# Nanobody mutations against an Actinomycetes carrier domain-containing protein

Target, the carrier domain-containing protein from Actinomycetes: MSDDVISTVTGIVAGEFGLPAADIGPDVDLGSLEGADSVKVLRAVAKIERTYDIELEDDQVFGLKTVRDAATLVVATLAEKEPSGGGR

Starting nanobody (numbered sequentially along the chain): QVQLVESGGGLVQPGGSLRLSCAASGFFFLIRTMTWVRQAPGKGPEWIATIDFDGDLAYDDSTKGRFTISRDNAKNTLYLQMTSLKPEDTALYYCAKLVRNSGDLKSLNYDYRGPGTQVTVSS

In silico complex, binder last:
């Protein structure tokens, strides 16, 4: 797992939750954070998707609990993405 | 299952106005990039306008200033406000969900679209 991905995802989540990034450990349940709600999580996911130019499936998004979960999905999705044009 | 259903089309005189609606269900509308596309008889699809989850907008030059895209996330509904309508605006108008939340607002790469609502501008 790239520390750069975890750091980037942490920053995005922190921004949406209005919390310091230092308060969001990678294994902390996002639902346990101060002011947590599904809108903040969904908006964070959308910013993550835009940052990495990927699309996460809605059922994958629904199951996210931690920053590490999100970072894992980003890395896996990037690995499946074909960098050259022409593939599907 | 994803569903997109457009409404609000009809017959209108040149210079008139219409508001199209697109009711969405079966996906997280709040975080998806949505677009309006039109297709006139005998022509290929023509991109009109796109709105992303953050409210960033793009418009085709031919309708810029006359058409306004908007969304109501609480109602899972996309809108197209059309003013100063011209006969060349006559087309089937449909909404679509783009495949990615990338920065390419002018993309026609969508995975779902609605059946469309007919707009006819005739004197």
């Amino acid at each position: 797992m790239s520390d750069d991905v975890i750091s980037t995802v942490t920053g995005i989540v922190a921004g949406e939750f209005g919390l310091p990034a230092a308060d969001i450990g990678p294994d902390v349940d996002l639902g346990s954070l101060e002011g947590a709600d599904s809108v903040k999580v969904l908006r964070a996911v959308a910013k993550i998707e835009r940052t990495y130019d990927i699309e996460l499936e809605d059922d994958q998004v629904f199951g996210l609990k931690t920053v590490r979960d999100a970072a894992t999905l980003v890395v896996a999705t990037l690995a499946e993405k074909e960098p050259s044009g022409g593939g599907r | 299952q994803v569903q997109l259903v457009e409404s609000g089309g009809g017959l209108v005189q040149p210079g008139g106005s219409l508001r199209l609606s697109c009711a969405a269900s079966g996906f997280f509308f709040l975080i998806r990039t949505m677009t309006w596309v039109r297709q006139a008889p005998g022509k290929g699809p023509e991109w009109i306008a796109t709105i992303d989850f953050d409210g960033d907008l793009a418009y085709d030059d031919s309708t810029k200033g006359r058409f306004t895209i908007s969304r109501d996330n609480a109602k899972n509904t996309l809108y197209l406000q059309m003013t100063s309508l011209k006969p060349e605006d006559t087309a089937l108008y449909y909404c679509a969900k783009l495949v990615r939340n990338s920065g390419d607002l002018k993309s026609l790469n969508y995975d779902y679209r609605g059946p469309g609502t007919q707009v006819t501008v005739s004197s």

All structures and binding effects here were predicted from computer models, and none was measured.

## Round 1: I31V and N101S

In the prediction, I31V with N101S likely disfavored complex formation relative to the starting design, which remained the baseline. The binder's Ile31, in CDR1, had rested against target Leu42 and Ala46, while its Asn101, in CDR3, hydrogen-bonded to target Glu49. Both replacements are shorter and may have fallen short of those partners, but the variant could not be placed reliably on the target.

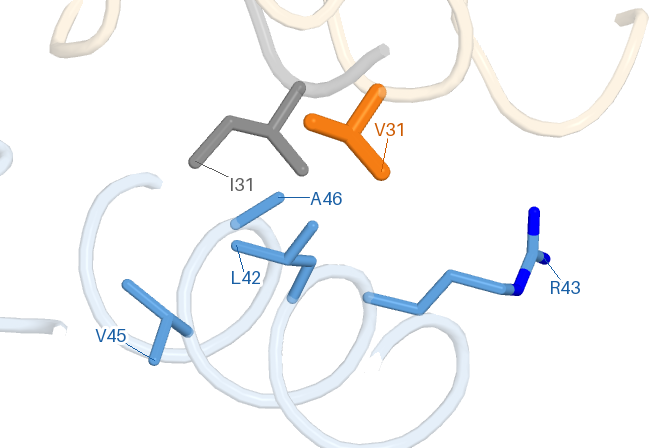
I31V near target Leu42, Arg43, Val45 and Ala46, with the old side chain in gray, the new one in orange and target residues in blue. In every panel, a dashed line is a polar contact in that particular model; some don't hold up in repeat predictions, and the text doesn't count them.

## Round 2: I31W and F53Y

With I31W and F53Y, predicted binding suffered, and neither was kept. The binder's Phe53, in CDR2, had lain against target Ala46, Lys47 and Arg50, next to the patch covered by binder Ile31. A bulky indole and an added hydroxyl may have crowded this helical surface, though no dependable model of the complex emerged to show it.

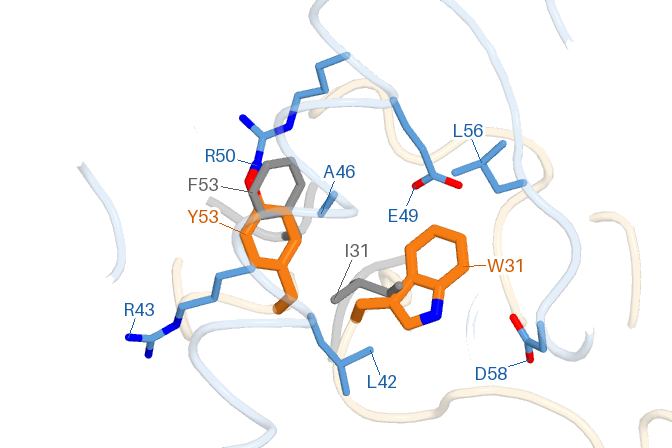
I31W and F53Y with target Leu42, Arg43, Ala46, Glu49 and Arg50.

## Round 3: F28I and S102N

The modeled complex suggested that F28I with S102N tightened binding greatly, and the pair entered the baseline. In CDR1, Ile28 kept the phenylalanine's packing against target Leu42, Asp58 and Val61 and its backbone hydrogen bond to Asp58, and also reached target Phe62. In CDR3, Ser102 had only grazed target Asp53, whereas Asn102 packed against it and formed a hydrogen bond.

Elsewhere, binder Leu30 lost touch with target Val39, and binder Arg100 lost its backbone hydrogen bond to target Glu55. A closer hydrophobic fit, the new polar contact or both may have outweighed these losses.

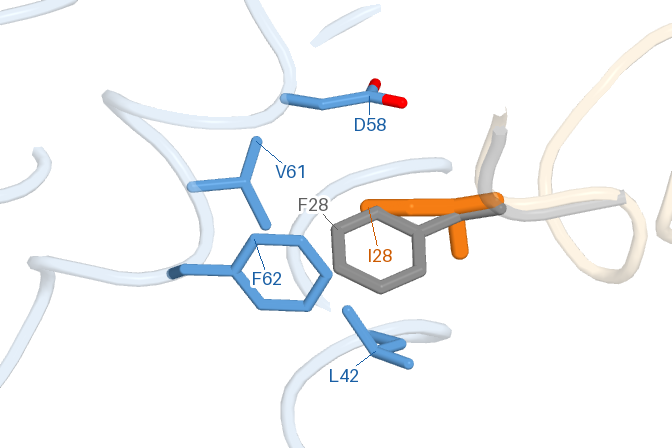
F28I with target Leu42, Asp58, Val61 and Phe62.

## Round 4: I28W and R100L

Carrying I28W and R100L, the binder was severely impaired in predicted binding, so the baseline stood. Its Arg100, in CDR3, had formed a salt bridge with target Asp53, hydrogen-bonded to that residue's backbone and leaned on target Ile54, although it sat near the like charge of target Lys81. Leucine cannot supply those polar contacts, and tryptophan may have been too large for the site of binder Ile28. The variant's position was too uncertain to check either idea.

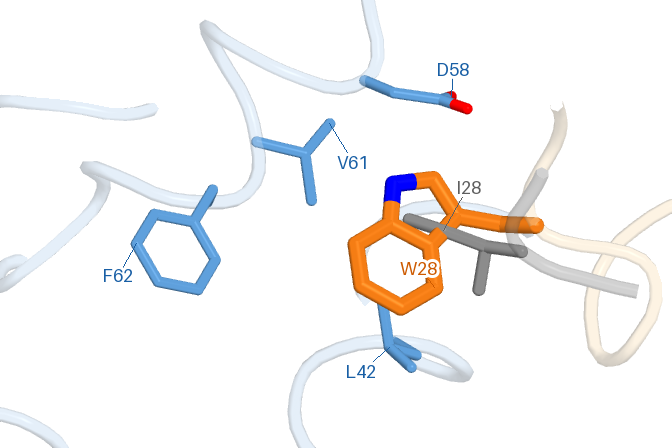
I28W with target Leu42, Asp58, Val61 and Phe62.

## Round 5: R100D

The computed verdict on R100D was a probable loss in affinity, and it was set aside. The arginine's contacts disappeared, and binder Asp100 put a negative charge beside target Asp53. Trading a salt bridge for repulsion plausibly explained the decline.

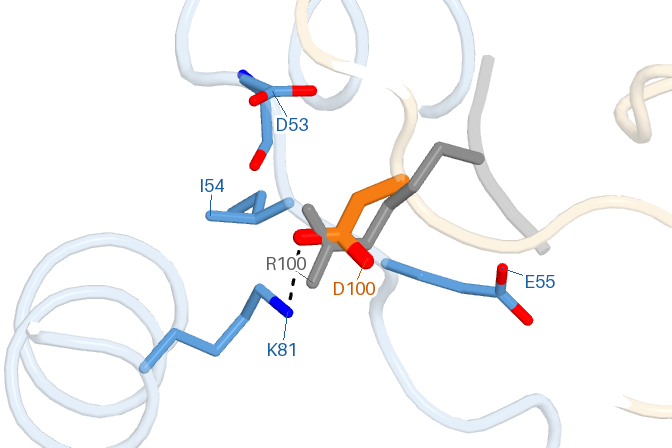
R100D with target Asp53, Ile54, Glu55 and Lys81.

## Round 6: R32Y and R100W

R32Y with R100W was predicted to strongly disfavor complex formation, leaving the baseline as it was. The binder's Arg32, in CDR1, had made salt bridges to target Glu49 and Asp58 and a hydrogen bond to the backbone of target Leu56. No trustworthy bound arrangement was found for the variant. Aromatic rings probably suited this acidic surface poorly, though the cost could not be divided between the mutations.

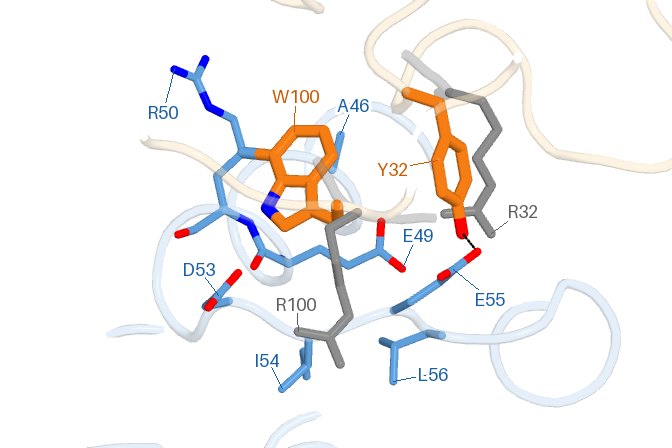
R32Y and R100W with target Glu49, Arg50, Asp53, Ile54, Glu55 and Leu56.

## Round 7: I28T and R32F

With I28T and R32F, modeled binding suffered badly, and both were dropped. Threonine offers less nonpolar surface than isoleucine to target Leu42, Val61 and Phe62, and phenylalanine has no charge to pair with target Glu49 and Asp58. Either could have been responsible, and the new contacts remained unresolved.

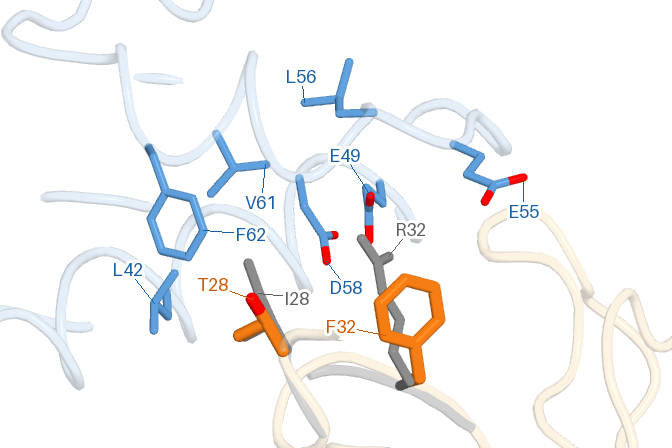
I28T and R32F laid onto the earlier design's pose, with target Leu42, Glu49, Asp58, Val61 and Phe62.

## Round 8: F27N

Modeling suggested that F27N loosened binding sharply versus the baseline, which was retained. The binder's Phe27, in CDR1, had only brushed target Asp58, and the variant had no reliable placement, so contacts did not explain the loss. One possibility is that the ring supported the shape of the loop.

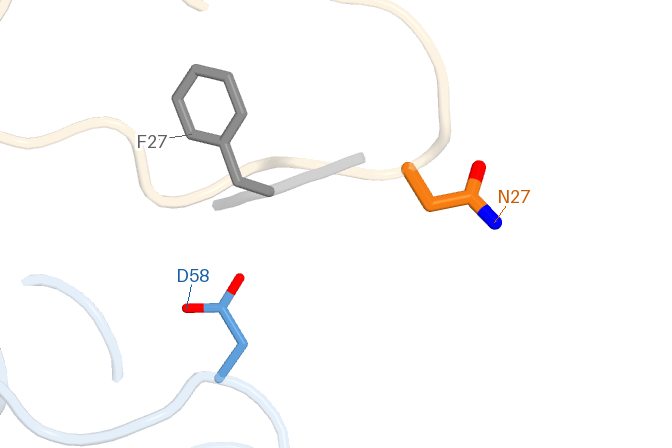
F27N laid onto the earlier design's pose, with target Asp58.

## Round 9: F27R

Carrying F27R, the nanobody was expected to bind far more weakly than the baseline, and the mutation was discarded. Arginine could in principle have paired with target Asp58, but the model settled on no convincing complex. Together with F27N, this hinted that CDR1 needed an aromatic or hydrophobic residue here for its own structure.

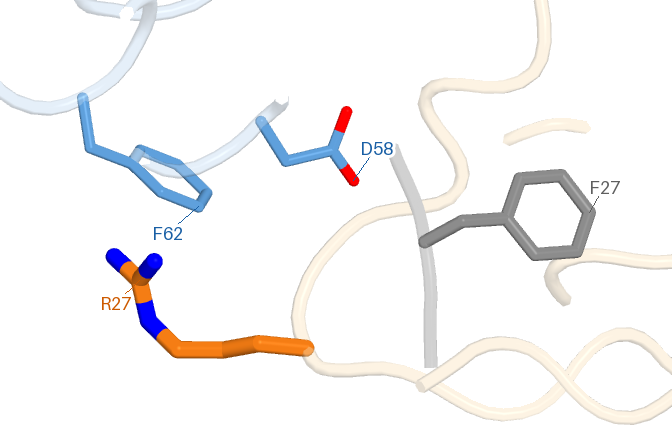
F27R laid onto the earlier design's pose, with target Asp58 and Phe62.

## Round 10: I28D

For I28D, the prediction was a large loss in affinity, and the baseline kept Ile28. The bound geometry was uncertain. In the old orientation, a carboxylate would have faced the nonpolar target residues Leu42, Val61 and Phe62 as well as the acidic Asp58, so both desolvation and repulsion were likely costs.

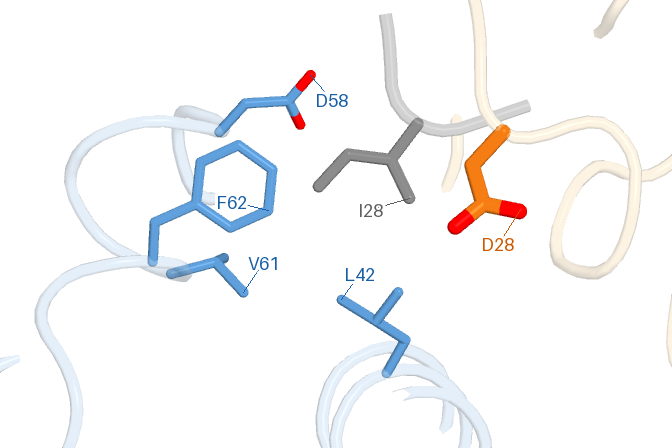
I28D with target Leu42, Asp58, Val61 and Phe62.

## Round 11: G55D and R100G

By the model's account, G55D with R100G likely favored complex formation, and both joined the baseline. Binder position 55, in CDR2, had no persistent target contact before or after. Gly100 gave up the arginine's contacts with target Asp53 and Ile54, but escaped the like charge of target Lys81 and made a backbone hydrogen bond to target Glu55. Binder Asn101 gained packing and a backbone hydrogen bond with target Arg50, while binder Asp54 lost its salt bridge to that residue.

Glycine may have let CDR3 settle more closely without the repulsion that aspartate had brought in round 5. Its effect was not separated from that of G55D, however.

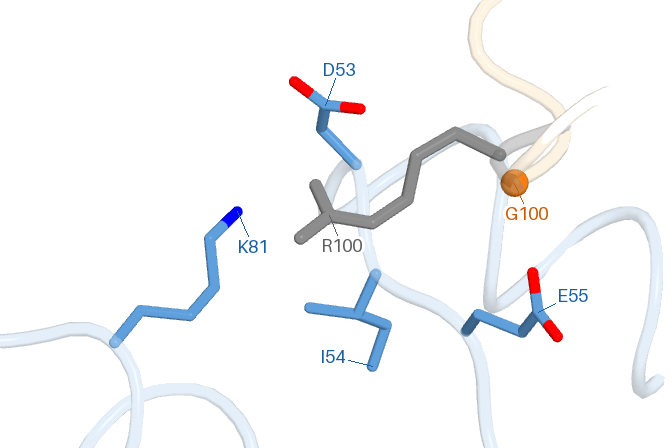
R100G with target Asp53, Ile54, Glu55 and Lys81.

## Round 12: I28L and G103A

With I28L and G103A, computed binding was essentially unaffected, and the baseline did not change. Binder Leu28 kept the contacts with target Asp58, Val61 and Phe62 but lost Leu42. In CDR3, Ala103 packed against target Arg50, which glycine had hardly reached. The mutations may each have been neutral, or their effects may have canceled.

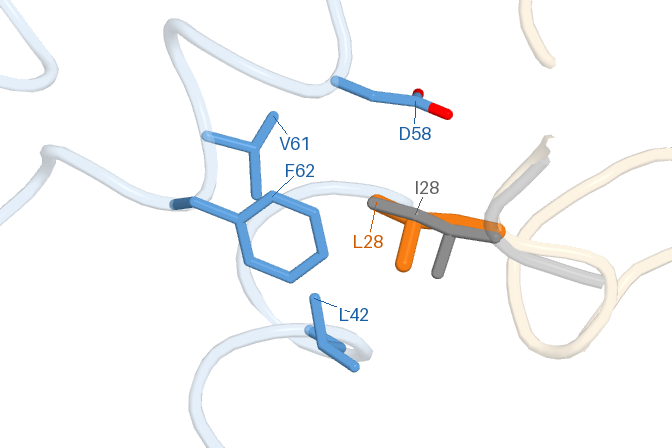
I28L with target Leu42, Asp58, Val61 and Phe62.

## Round 13: D54V and G100R

Carrying D54V and G100R, the binder was heavily impaired in modeled binding, and neither was adopted. Its Asp54, in CDR2, had formed a salt bridge with target Arg43, whereas Val54 only skimmed Arg43 and Arg50. Binder Arg100 recovered its contacts with target Asp53 and Ile54, along with its proximity to target Lys81. Binder Asn102 regained a hydrogen bond to target Asp53, and binder Asn101 stopped packing against target Arg50.

Removing an acid from this basic patch plausibly hurt, but the return of arginine may also have contributed.

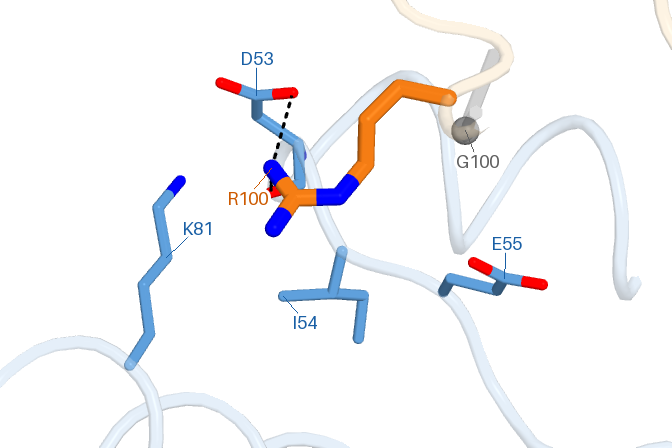
G100R with target Asp53, Ile54, Glu55 and Lys81.

## Round 14: R32N and G103Q

The computed reading of R32N with G103Q was a steep loss in affinity, so the baseline held. Asparagine is neutral and probably too short to replace binder Arg32, which had spanned target Glu49, Glu55, Leu56 and Asp58. Glutamine at binder position 103 may also have crowded target Arg50. As with the other variants lacking Arg32, no well-defined complex was obtained.

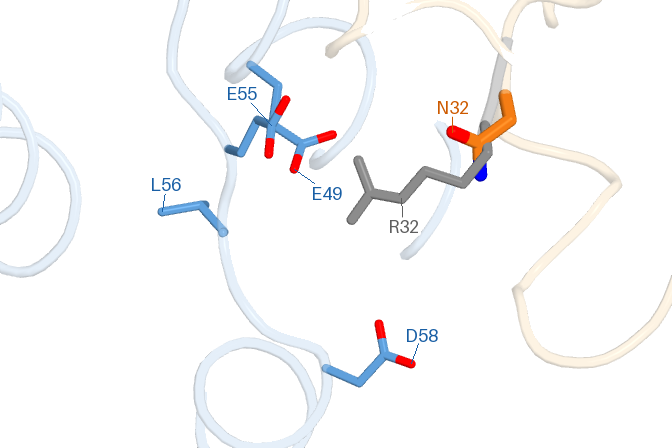
R32N with target Glu49, Glu55, Leu56 and Asp58.

## Round 15: L30M

The modeled complex suggested that L30M tightened binding, and it was carried into the baseline. In CDR1, Leu30 had packed only against target Leu42. Met30 kept that contact and recovered the one with target Val39, lost in round 3, while binder Asn101 gained packing against target Glu49. The longer, flexible side chain probably covered this nonpolar patch more fully.

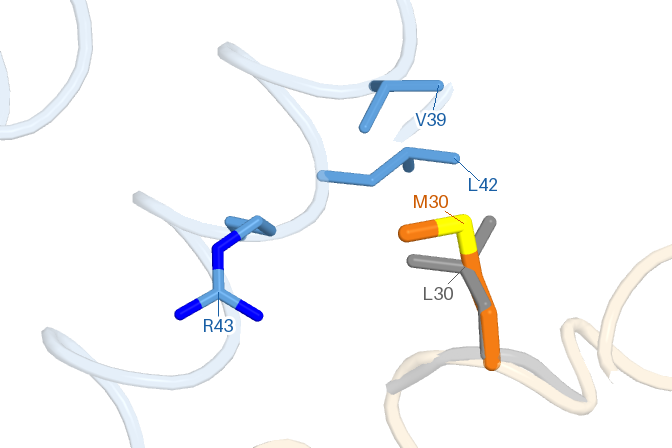
L30M with target Val39, Leu42 and Arg43.

## Round 16: V99K

V99K was predicted to leave complex formation about the same, and the baseline kept Val99. At this CDR3 position, valine and lysine alike made only glancing contact with target Glu55, so the added charge yielded no salt bridge. Binder Asn101 exchanged its packing against target Arg50 for hydrogen bonds to Arg50 and the backbone of target Ala46, apparently with no net benefit.

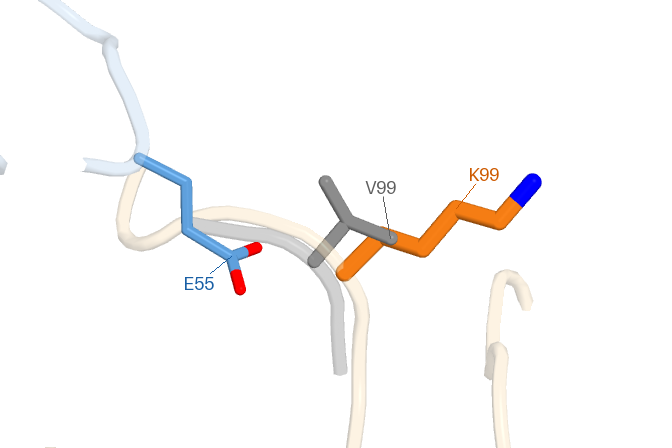
V99K with target Glu55.

## The final design: F28I, L30M, G55D, R100G and S102N

The design from round 15 was the best overall. It had a confidently modeled interface and was predicted to bind far better than the start.

Final sequence: QVQLVESGGGLVQPGGSLRLSCAASGFIFMIRTMTWVRQAPGKGPEWIATIDFDDDLAYDDSTKGRFTISRDNAKNTLYLQMTSLKPEDTALYYCAKLVGNNGDLKSLNYDYRGPGTQVTVSS

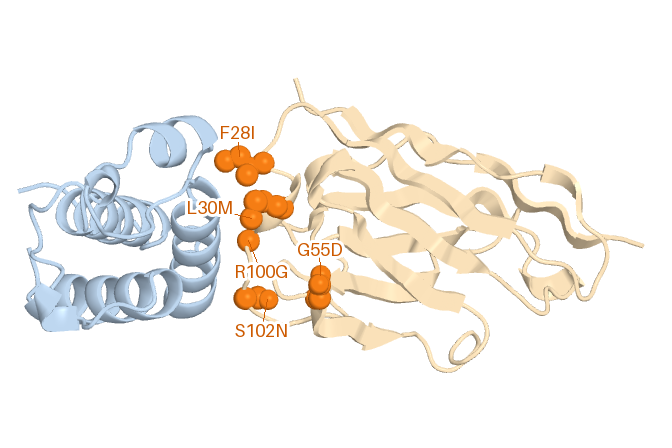
The whole final complex, with the target in pale blue, the binder in pale orange and side chains that differ from the start as orange spheres.

## What the predictions favored

The predictions favored aliphatic CDR1 side chains over the target's nonpolar surface of Val39, Leu42, Ala46, Val61 and Phe62. The best combination was Ile28, Met30 and Ile31, with Leu28 tolerated alongside G103A. Binder Phe27 mattered despite its minimal contact, and binder Phe53 covered target Ala46 and Lys47.

Around that surface, the favored design matched charges. Binder Arg32 paired with target Glu49 and Asp58, and binder Lys97 with target Glu55. The binder's Asp52 and Asp54 met target Arg50 and Arg43, respectively. Of these binder residues, Asp52 and Lys97 were never varied, and Arg32 and Asp54 changed only alongside other mutations. In CDR3, Gly100, which arrived with Asp55, offered its backbone to target Glu55, and Asn101 engaged target Glu49 and Arg50.

The clearest things to avoid in the binder were polar or charged replacements for Phe27 and aspartate at position 28 or 100. Paired mutations also argued against tryptophan at 28 or 31 and against removing the charge of Arg32 or Asp54.